Designing a nanobody against a UPF0175 family protein

The surface this nanobody covers is mostly helical, a stretch of aromatic and aliphatic side chains interspersed with charged ones. It belongs to a UPF0175 family protein from a Saprospiraceae bacterium.

The target sequence: MVLIDDSLLEAASMSEQELKVELALMLYAQQRLSFGQARKLADMGYYEFEKLLFDRHIASHYDIEEFKEDIKTVEILRRDSNQ

The starting nanobody: QVQLVESGGGSVQAGGSLRLSCAASGSTDFIVIMGWYRQAPGKQRELVAAITAFGTPAYADFVKGRFTISRDNAKNTVYLQMNSLKPEDTAVYYCKAVQESPEDPDVFYDYWGQGTQVTVSS

Folding the sequences together gives this model.
């Protein structure tokens, strides 16, 4: 667990959620977190987090193996709703 | 519910080109990924290319720059431009879409098209 003094957040005019978002963007841009890890840190869904990256002009660094893992996770969650 | 309709398949000679289209209709909000898979007779279905909602593409290694995936959000349509086609590319090509639930971002819905045949003759 990481603790940040509330007085420092007040001085920066930031909420806890805003701090988490900025950390997620920084760590993703530095390639230290995957897309899935960063969006969880930001407390965002995949669509919302990709929109944020797009709006902030942060390049996506998806590769095919990261994409396959994302797809595999979704297929496991949805295997009962085949139409 | 999302429906996917593929088009653009057909027969070409080796070295030729085809452009596949996949139009999505219905409740298309929060589609996070669309992509193309292919299946040749007697083989497993394999990923060819995918593109995210905001335009980040990914390709399988066997593509080697021959195919380009693109997206027209105004038409909810994804394209696969296939150049320098080889007989090995002969397969049924399927469109897939992945939709994130607006109520729970950890729940996803998968949709498949019915497929379009691509045949490459030597």
């Amino acid at each position: 667990m990481v603790l940040i003094d509330d007085s420092l957040l007040e001085a920066a005019s930031m909420s806890e959620q805003e701090l988490k978002v900025e950390l997620a963007l920084m760590l993703y841009a530095q390639q230290r977190l995957s897309f899935g890890q960063a969006r969880k840190l930001a407390d965002m869904g995949y669509y919302e987090f990709e929109k944020l990256l797009f709006d902030r002009h942060i390049a996506s660094h998806y590769d095919i193996e990261e994409f396959k893992e994302d797809i595999k996770t979704v297929e496991i969650l949805r295997r009962d709703s085949n139409q | 519910q999302v429906q996917l309709v593929e088009s653009g398949g057909g027969s070409v000679q080796a070295g030729g080109s085809l452009r596949l289209s996949c139009a999505a209709s219905g409740s298309t909000d929060f589609i996070v990924i669309m992509g193309w898979y292919r299946q040749a007779p007697g083989k497993q279905r394999e990923l060819v290319a995918a593109i995210t909602a905001f335009g980040t593409p990914a390709y399988a290694d066997f593509v080697k720059g021959r195919f380009t995936i693109s997206r027209d959000n105004a038409k909810n349509t994804v394209y696969l431009q296939m150049n320098s086609l080889k007989p090995e590319d002969t397969a049924v090509y399927y469109c897939k879409a992945v939709q994130e639930s607006p109520e729970d971002p950890d729940v996803f819905y998968d949709y498949w098209g019915q497929g379009t045949q691509v045949t490459v003759s030597s």

Every structure and outcome here is a prediction, with no affinity measurement behind it. Numbering runs sequentially along each chain and follows no antibody scheme. Each round makes substitutions in the template, the best binder so far, and the residues they are said to touch are always the target's.

1. Binder Ala58 in CDR2 rests on target Ile64, while in CDR3 Phe108 lies against Tyr46 and Val74, and Tyr109 against Arg78. Does Ala58→Tyr/Phe108→Ile/Tyr109→Trp make a better binder? No, a far worse one is predicted. No reliable pose emerges. Crowding at 58 or the loss of the ring at 108 could be responsible.

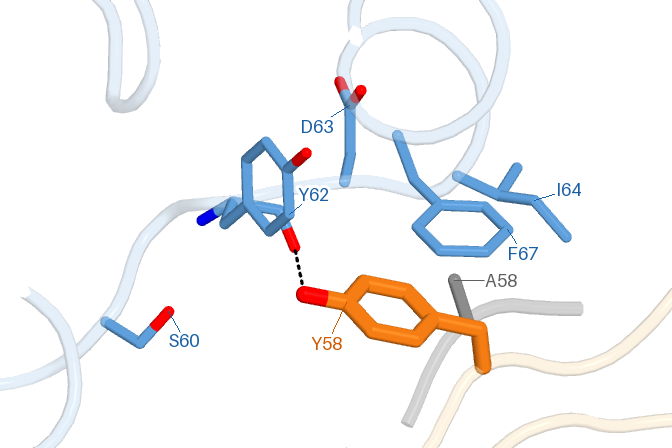
Ala58→Tyr near target Tyr62, Ile64 and Phe67, with the old side chain gray, the new one orange and target residues blue. These views use one predicted model apiece and draw its polar contacts as dashes; the text counts only contacts that most of the models share.

2. Binder Glu100 in CDR3 sits against target Gly45 and Tyr46 and hydrogen-bonds to the backbone of Tyr46 and Tyr47. Gly55, Tyr59 and Val107 only graze Glu50, Ile64 and Leu77, respectively. Is the Gly55→Ala/Tyr59→Asn/Glu100→Pro/Val107→Ser variant tighter or looser? Much looser, by prediction. The model cannot place it with confidence. Proline cannot replace the carboxylate's hydrogen bonds, making position 100 the leading suspect.

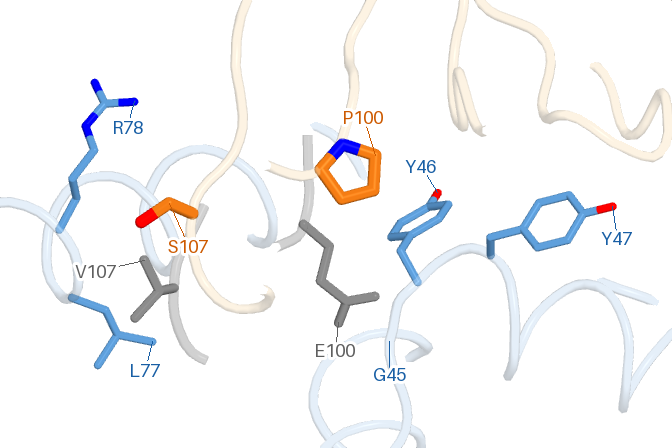
Glu100→Pro and Val107→Ser with target Gly45, Tyr46, Tyr47 and Leu77.

3. Binder Val32 in CDR1 meets target Tyr46 and Tyr47. In CDR2, Thr52 hydrogen-bonds to Glu50 and touches Tyr62, and Thr56 hydrogen-bonds to Ser60. What happens to affinity with Val32→Ile/Thr52→Lys/Thr56→Asn? Predicted affinity rises, and this becomes the template. Ile32 keeps both tyrosines, and Asn56 bonds to the Ser60 backbone. Lys52 hydrogen-bonds to Tyr46 and lies along Tyr46, Glu50 and Tyr62, while binder Ile33 gains Asp70 and framework Tyr37 gains Phe67. Lysine's reach plausibly helps, though the credit is shared.

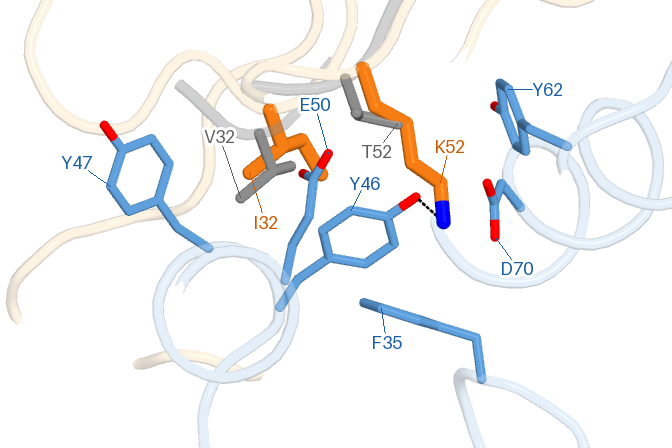
Thr52→Lys and Val32→Ile among target Tyr46, Tyr47, Glu50 and Tyr62.

4. Binder Phe54 in CDR2 nestles among target Tyr47, Glu50, Lys51 and Phe54. Tyr59 brushes Ile64, Pro105 in CDR3 meets Gly45, and Phe108 covers Tyr46, Val74 and Leu77. Does Phe54→Tyr/Tyr59→Phe/Pro105→Ile/Phe108→Ser hold the target more tightly? Seemingly not; its modelled grip loosens. Tyr54 keeps the old contacts and Ile105 adds Met44, but Ser108 scarcely reaches Val74, and binder Asp110 loses a salt bridge to Arg78. Uncovering the hydrophobic patch at 108 is the likely cost.

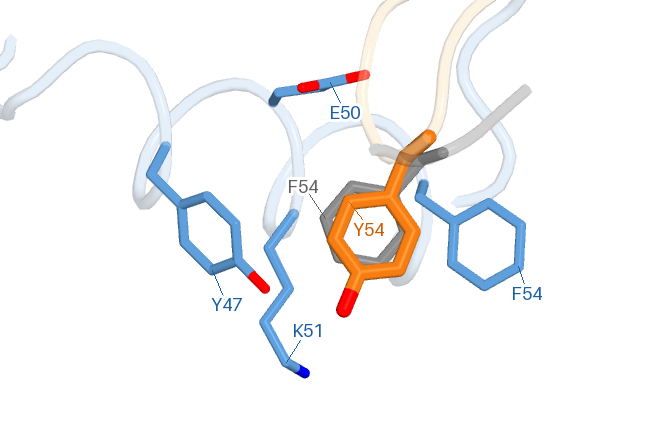
Phe54→Tyr beside target Tyr47, Glu50, Lys51 and Phe54.

5. Binder Lys52 spans target Tyr46, Glu50 and Tyr62, whereas Pro57 and Tyr59 only skim Tyr62 and Ile64. Can Lys52→Gly/Pro57→Ala/Tyr59→Asp be regarded as beneficial? No, it is predicted to be detrimental. Gly52 retains just a trace of contact with Glu50, and the binder's framework loses packing against Phe67. The other substituted positions remain marginal, which points to the missing lysine.

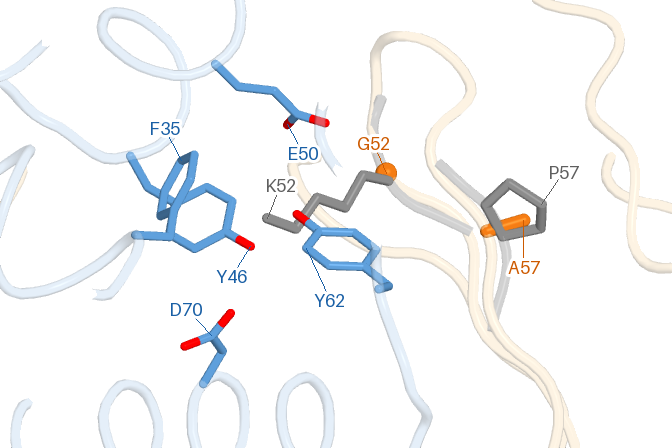
Lys52→Gly and Pro57→Ala near target Tyr46, Glu50 and Tyr62.

6. Binder Pro57 hardly meets target Tyr62, and Phe108 lies over Tyr46, Val74 and Leu77. Is the binder worse after Pro57→Thr/Phe108→Trp? No, it is predicted to bind better, and both substitutions enter the template. Trp108 adds Thr73 and binder Lys96 settles against Ile71, although the hydrogen bonds from binder Ala53 and Asn56 to Glu50 and the Ser60 backbone drop out. Thr57 stays peripheral, so the broader indole ring probably contributes most.

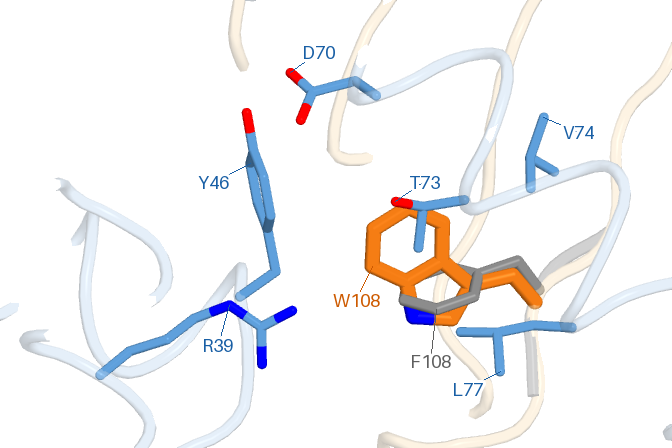
Phe108→Trp against target Tyr46, Thr73, Val74 and Leu77.

7. Binder Phe54 fills its site by target Tyr47 and Lys51, and Ala58 rests on Tyr62 and Asp63. Ile31 and Tyr59 lightly touch Tyr47 and Ile64. Does Ile31→Val/Phe54→Gly/Ala58→Pro/Tyr59→Trp improve the binder? No, it is predicted to be far worse. The pose shifts, Gly54 leaves the site empty, and Pro58 has no lasting contact. Trp59 spreads over Tyr62, Asp63, Ile64 and Phe67, but apparently cannot compensate.

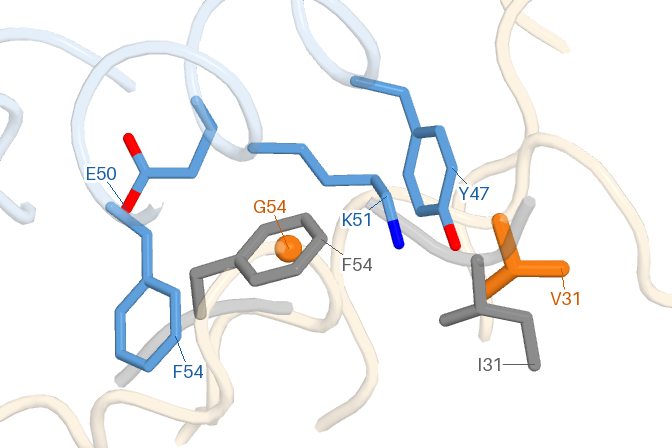
Phe54→Gly and Ile31→Val near target Tyr47, Glu50, Lys51 and Phe54.

8. Binder Ile31 and Tyr109 just skim target Tyr47 and Ser81, while Phe54 sits against Tyr47, Glu50, Lys51 and Phe54. Relative to the template, is Ile31→Ser/Phe54→Trp/Tyr109→Phe tighter or looser? Looser, as computed. Trp54 keeps the same partners, and Ser31 and Phe109 lose only faint contacts. The indole may fit less comfortably, but the contacts offer no clear explanation.

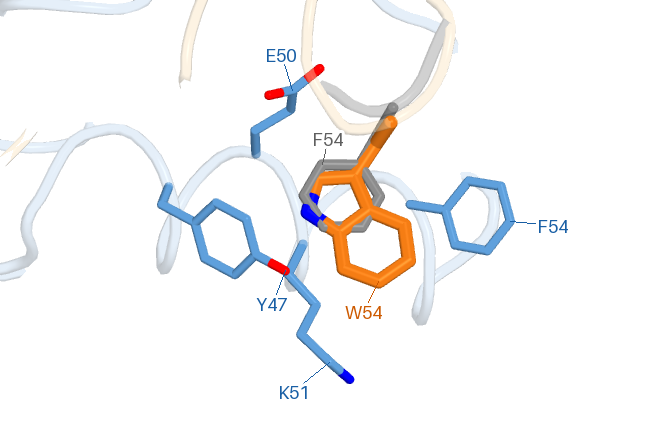
Phe54→Trp with target Tyr47, Glu50, Lys51 and Phe54.

9. Binder Phe30 in CDR1 and Phe54 both lean on target Tyr47, which Ile31 grazes. Asp110 in CDR3 touches Val74 and forms a salt bridge with Arg78. What happens to affinity with Phe30→Tyr/Ile31→Asn/Phe54→Ser/Asp110→Glu? Predicted affinity falls sharply. No dependable pose remains. A small polar serine seems a poor replacement for the ring at 54, though the other substitutions may contribute.

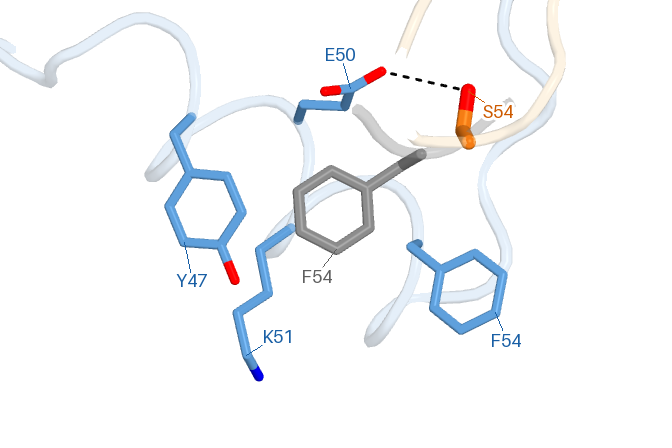
Phe54→Ser beside target Tyr47, Glu50, Lys51 and Phe54.

10. Binder Phe30 lies against target Tyr47, while Glu103, Asp104 and Val107 in CDR3 have no steady partners. Does Phe30→Ile/Glu103→Arg/Asp104→Asn/Val107→Glu hold on more tightly? Seemingly yes, by prediction, and all four are carried forward. Ile30 still meets Tyr47 and the others still make no steady contact, so the contacts do not explain the gain. A less negative CDR3 might suit this acidic target.

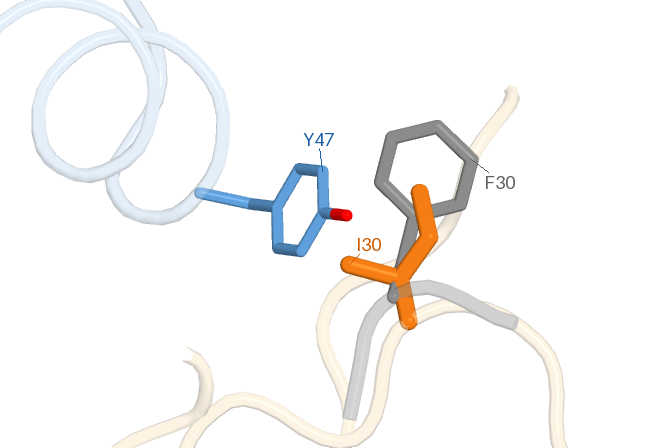
Phe30→Ile next to target Tyr47.

11. Binder Ile33 in CDR1 presses on target Phe67 and Asp70, and Phe54 lies alongside Glu50 and its neighbours. Is Ile33→Thr/Phe54→Asp beneficial for engagement? No, it is predicted to be strongly detrimental. The model finds no convincing pose. Both substitutions give up hydrophobic surface, and aspartate would put a negative charge beside Glu50.

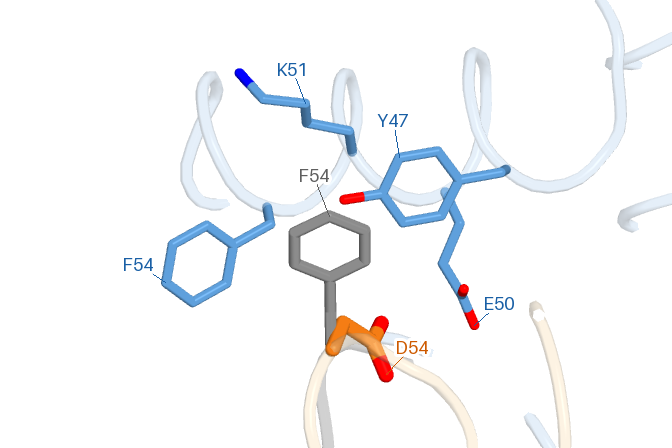
Phe54→Asp near target Tyr47, Glu50 and Lys51.

12. Binder Ile33 meets target Phe67 and Asp70, Ala53 and Phe54 both touch Tyr47, and Pro105 rests on Gly45. Is the binder worse after Ile33→Pro/Ala53→Leu/Phe54→Lys/Pro105→Ala? Yes, it is expected to bind far worse. There is no trustworthy pose to inspect. The ring at 54 is gone again, but proline may also distort CDR1, and leucine may crowd Tyr47.

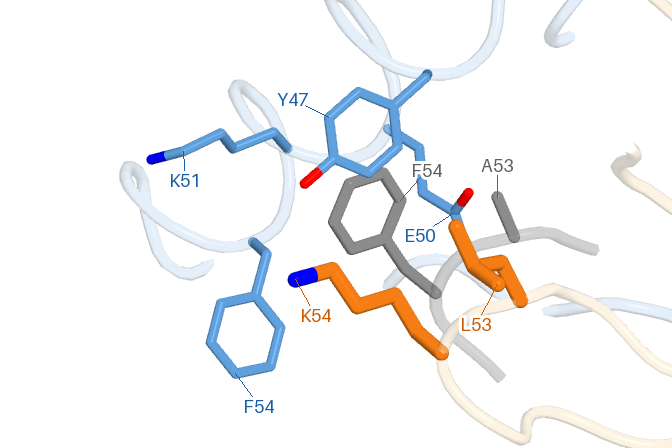
Phe54→Lys and Ala53→Leu near target Tyr47, Glu50, Lys51 and Phe54.

13. Binder Glu100 bonds to the backbone of target Tyr46 and Tyr47, Trp108 covers Tyr46, Thr73, Val74 and Leu77, and Tyr109 brushes Val74. Does Glu100→Ser/Trp108→Ile/Tyr109→His make a better binder? No, the prediction is far worse. Ser100 and His109 have no stable contacts, and Ile108 keeps only Val74 and Leu77. The shorter side chains at 100 and 108 both let go of Tyr46, a likely cause.

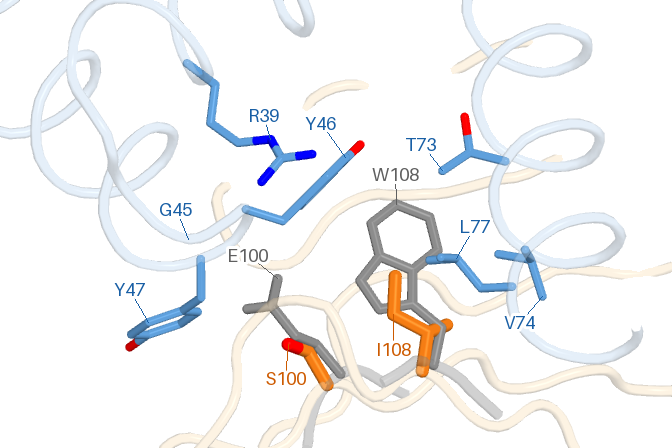
Trp108→Ile and Glu100→Ser with target Tyr46, Tyr47, Val74 and Leu77.

14. Binder Phe54 occupies the site formed by target Tyr47, Glu50, Lys51 and Phe54, and Tyr59 skims Ile64. Is Phe54→Tyr/Tyr59→Leu tighter or looser? Neither; predicted affinity roughly matches the template, which is retained. Tyr54 preserves the packing and adds a hydrogen bond to Tyr47, while Leu59 stays marginal. The shared six-membered ring seems to matter more than the hydroxyl.

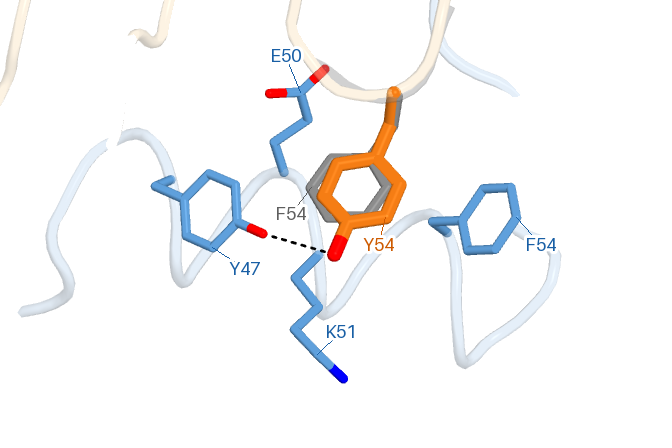
Phe54→Tyr among target Tyr47, Glu50, Lys51 and Phe54.

15. Binder Lys52 hydrogen-bonds to the target's Tyr46, Thr57 grazes Tyr62 and Asp63, and Glu100 grips the backbone of Tyr46 and Tyr47. What does Lys52→Arg/Thr57→Val/Glu100→Leu do to affinity? Computed affinity falls steeply. Arg52 keeps lysine's partners, reaches Phe35 and forms salt bridges with Glu66 and Asp70, but Leu100 hardly reaches Tyr47. Losing the backbone hydrogen bonds probably outweighs anything arginine offers.

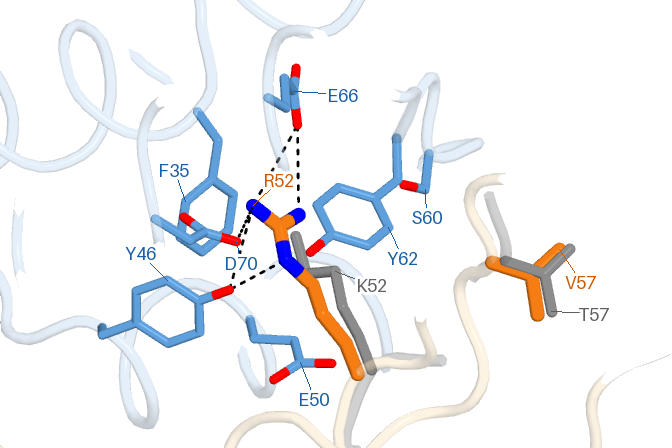
Lys52→Arg and Thr57→Val with target Tyr46, Tyr62, Glu66 and Asp70.

16. Binder Ile33 sits on target Phe67 and Asp70, and Asp110 touches Val74 and pairs with Arg78. Does Ile33→Met/Asp110→Asn hold on more tightly? Seemingly not; its modelled grip loosens greatly. Met33 keeps only Phe67, and neutral Asn110 loses the salt bridge and nearly leaves Val74. Either loss could matter, and a new salt bridge from binder Asp106 to Arg39 does not appear to offset them.

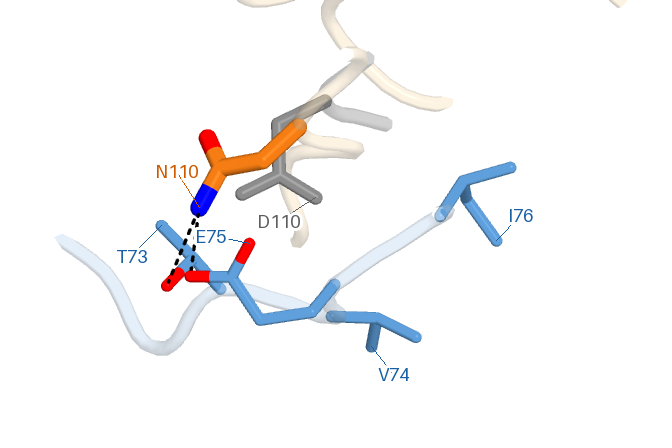
Asp110→Asn near target Thr73, Val74 and Glu75, with the old binder laid onto the new pose.

17. Binder Ile30 meets target Tyr47, Lys52 spans Tyr46, Glu50 and Tyr62, Asn56 hydrogen-bonds to Ser60, and Trp108 stretches from Tyr46 to Leu77. Can Ile30→Phe/Lys52→Thr/Asn56→Ile/Trp108→Phe be considered beneficial? No, it is modelled as highly detrimental. The pose moves, Thr52 keeps only a hydrogen bond to Glu50, Ile56 trades its bond for packing, and Phe108 loses Thr73 and Leu77. The reduced reach at 52 and 108 may be to blame.

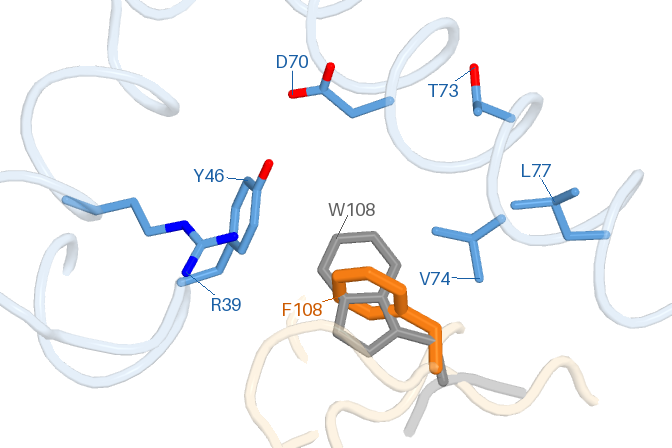
Trp108→Phe with target Tyr46, Thr73, Val74 and Leu77.

18. Binder Lys52 and Trp108 both touch target Tyr46, the first also meeting Glu50 and Tyr62, the second Thr73, Val74 and Leu77. Is the binder worse after Lys52→Thr/Trp108→Phe alone? Yes, it is predicted to bind far worse. Thr52 loses Tyr46, Phe108 loses Thr73 and Leu77, and binder Asp110 ends up near the like charge of Glu75. Reverting this pair is enough for a large loss, though their separate shares remain unknown.

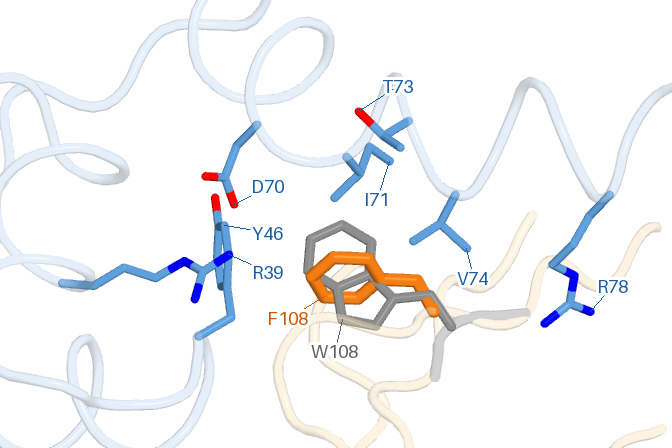
Trp108→Phe near target Tyr46, Thr73, Val74 and Arg78.

19. Binder Tyr59 and Asp106 only brush target Ile64 and Leu77, respectively. Does Tyr59→Asp/Asp106→Glu make a better binder? No, it is predicted to be about the same, and the template stays. Both replacements remain at the fringe, which presumably explains the tolerance and supports suspecting Lys52→Gly in round 5.

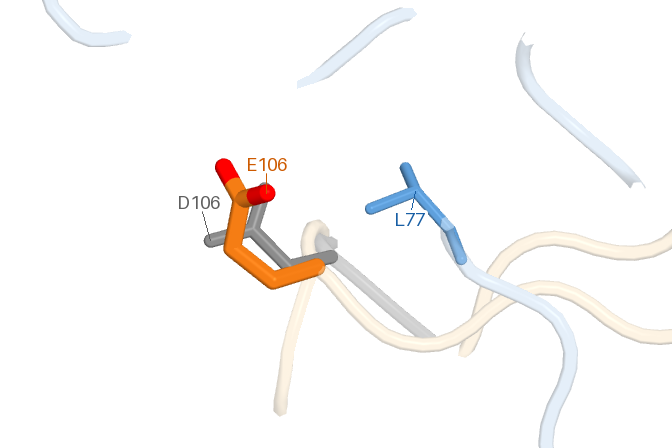
Asp106→Glu beside target Leu77.

The best design is the template from round 10, which carries the substitutions of rounds 3, 6 and 10 and is predicted to bind far better than the starting nanobody.

Its sequence: QVQLVESGGGSVQAGGSLRLSCAASGSTDIIIIMGWYRQAPGKQRELVAAIKAFGNTAYADFVKGRFTISRDNAKNTVYLQMNSLKPEDTAVYYCKAVQESPRNPDEWYDYWGQGTQVTVSS

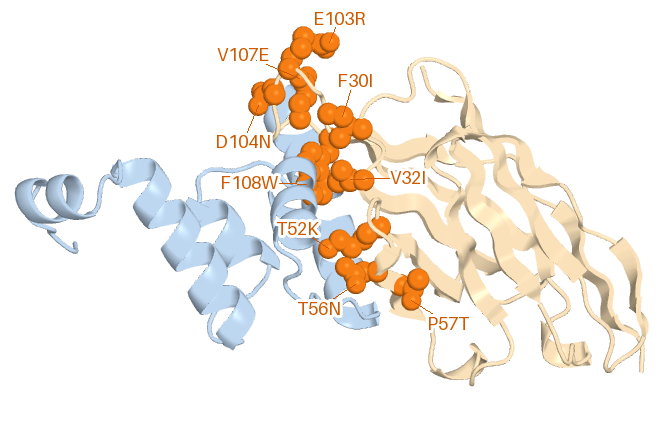
The final complex, with the target pale blue, the binder pale orange and the side chains that differ from the start as orange spheres.

What, then, does this target want? Since substitutions always come in groups, each preference is an inference. The predictions favor a binder that surrounds target Tyr46 and Tyr47, with isoleucines at binder positions 30 and 32, a long lysine at 52, and a glutamate at 100 to bond with the backbone. They favor phenylalanine or tyrosine at 54 for the site by target Glu50 and Lys51, and tryptophan at 108 to cover Thr73, Val74 and Leu77. Binder Ile33 and framework Tyr37 and Leu47 cover target Phe67, and binder Asp110 supplies a negative charge for Arg78.

Binder positions 59 and 106 appear to leave some freedom. The predictions disfavor small or charged residues at 54, shorter side chains at 52 and 108, replacing Ile33 or Ala58, and giving up the carboxylate at 100 or 110, even when new contacts appear elsewhere.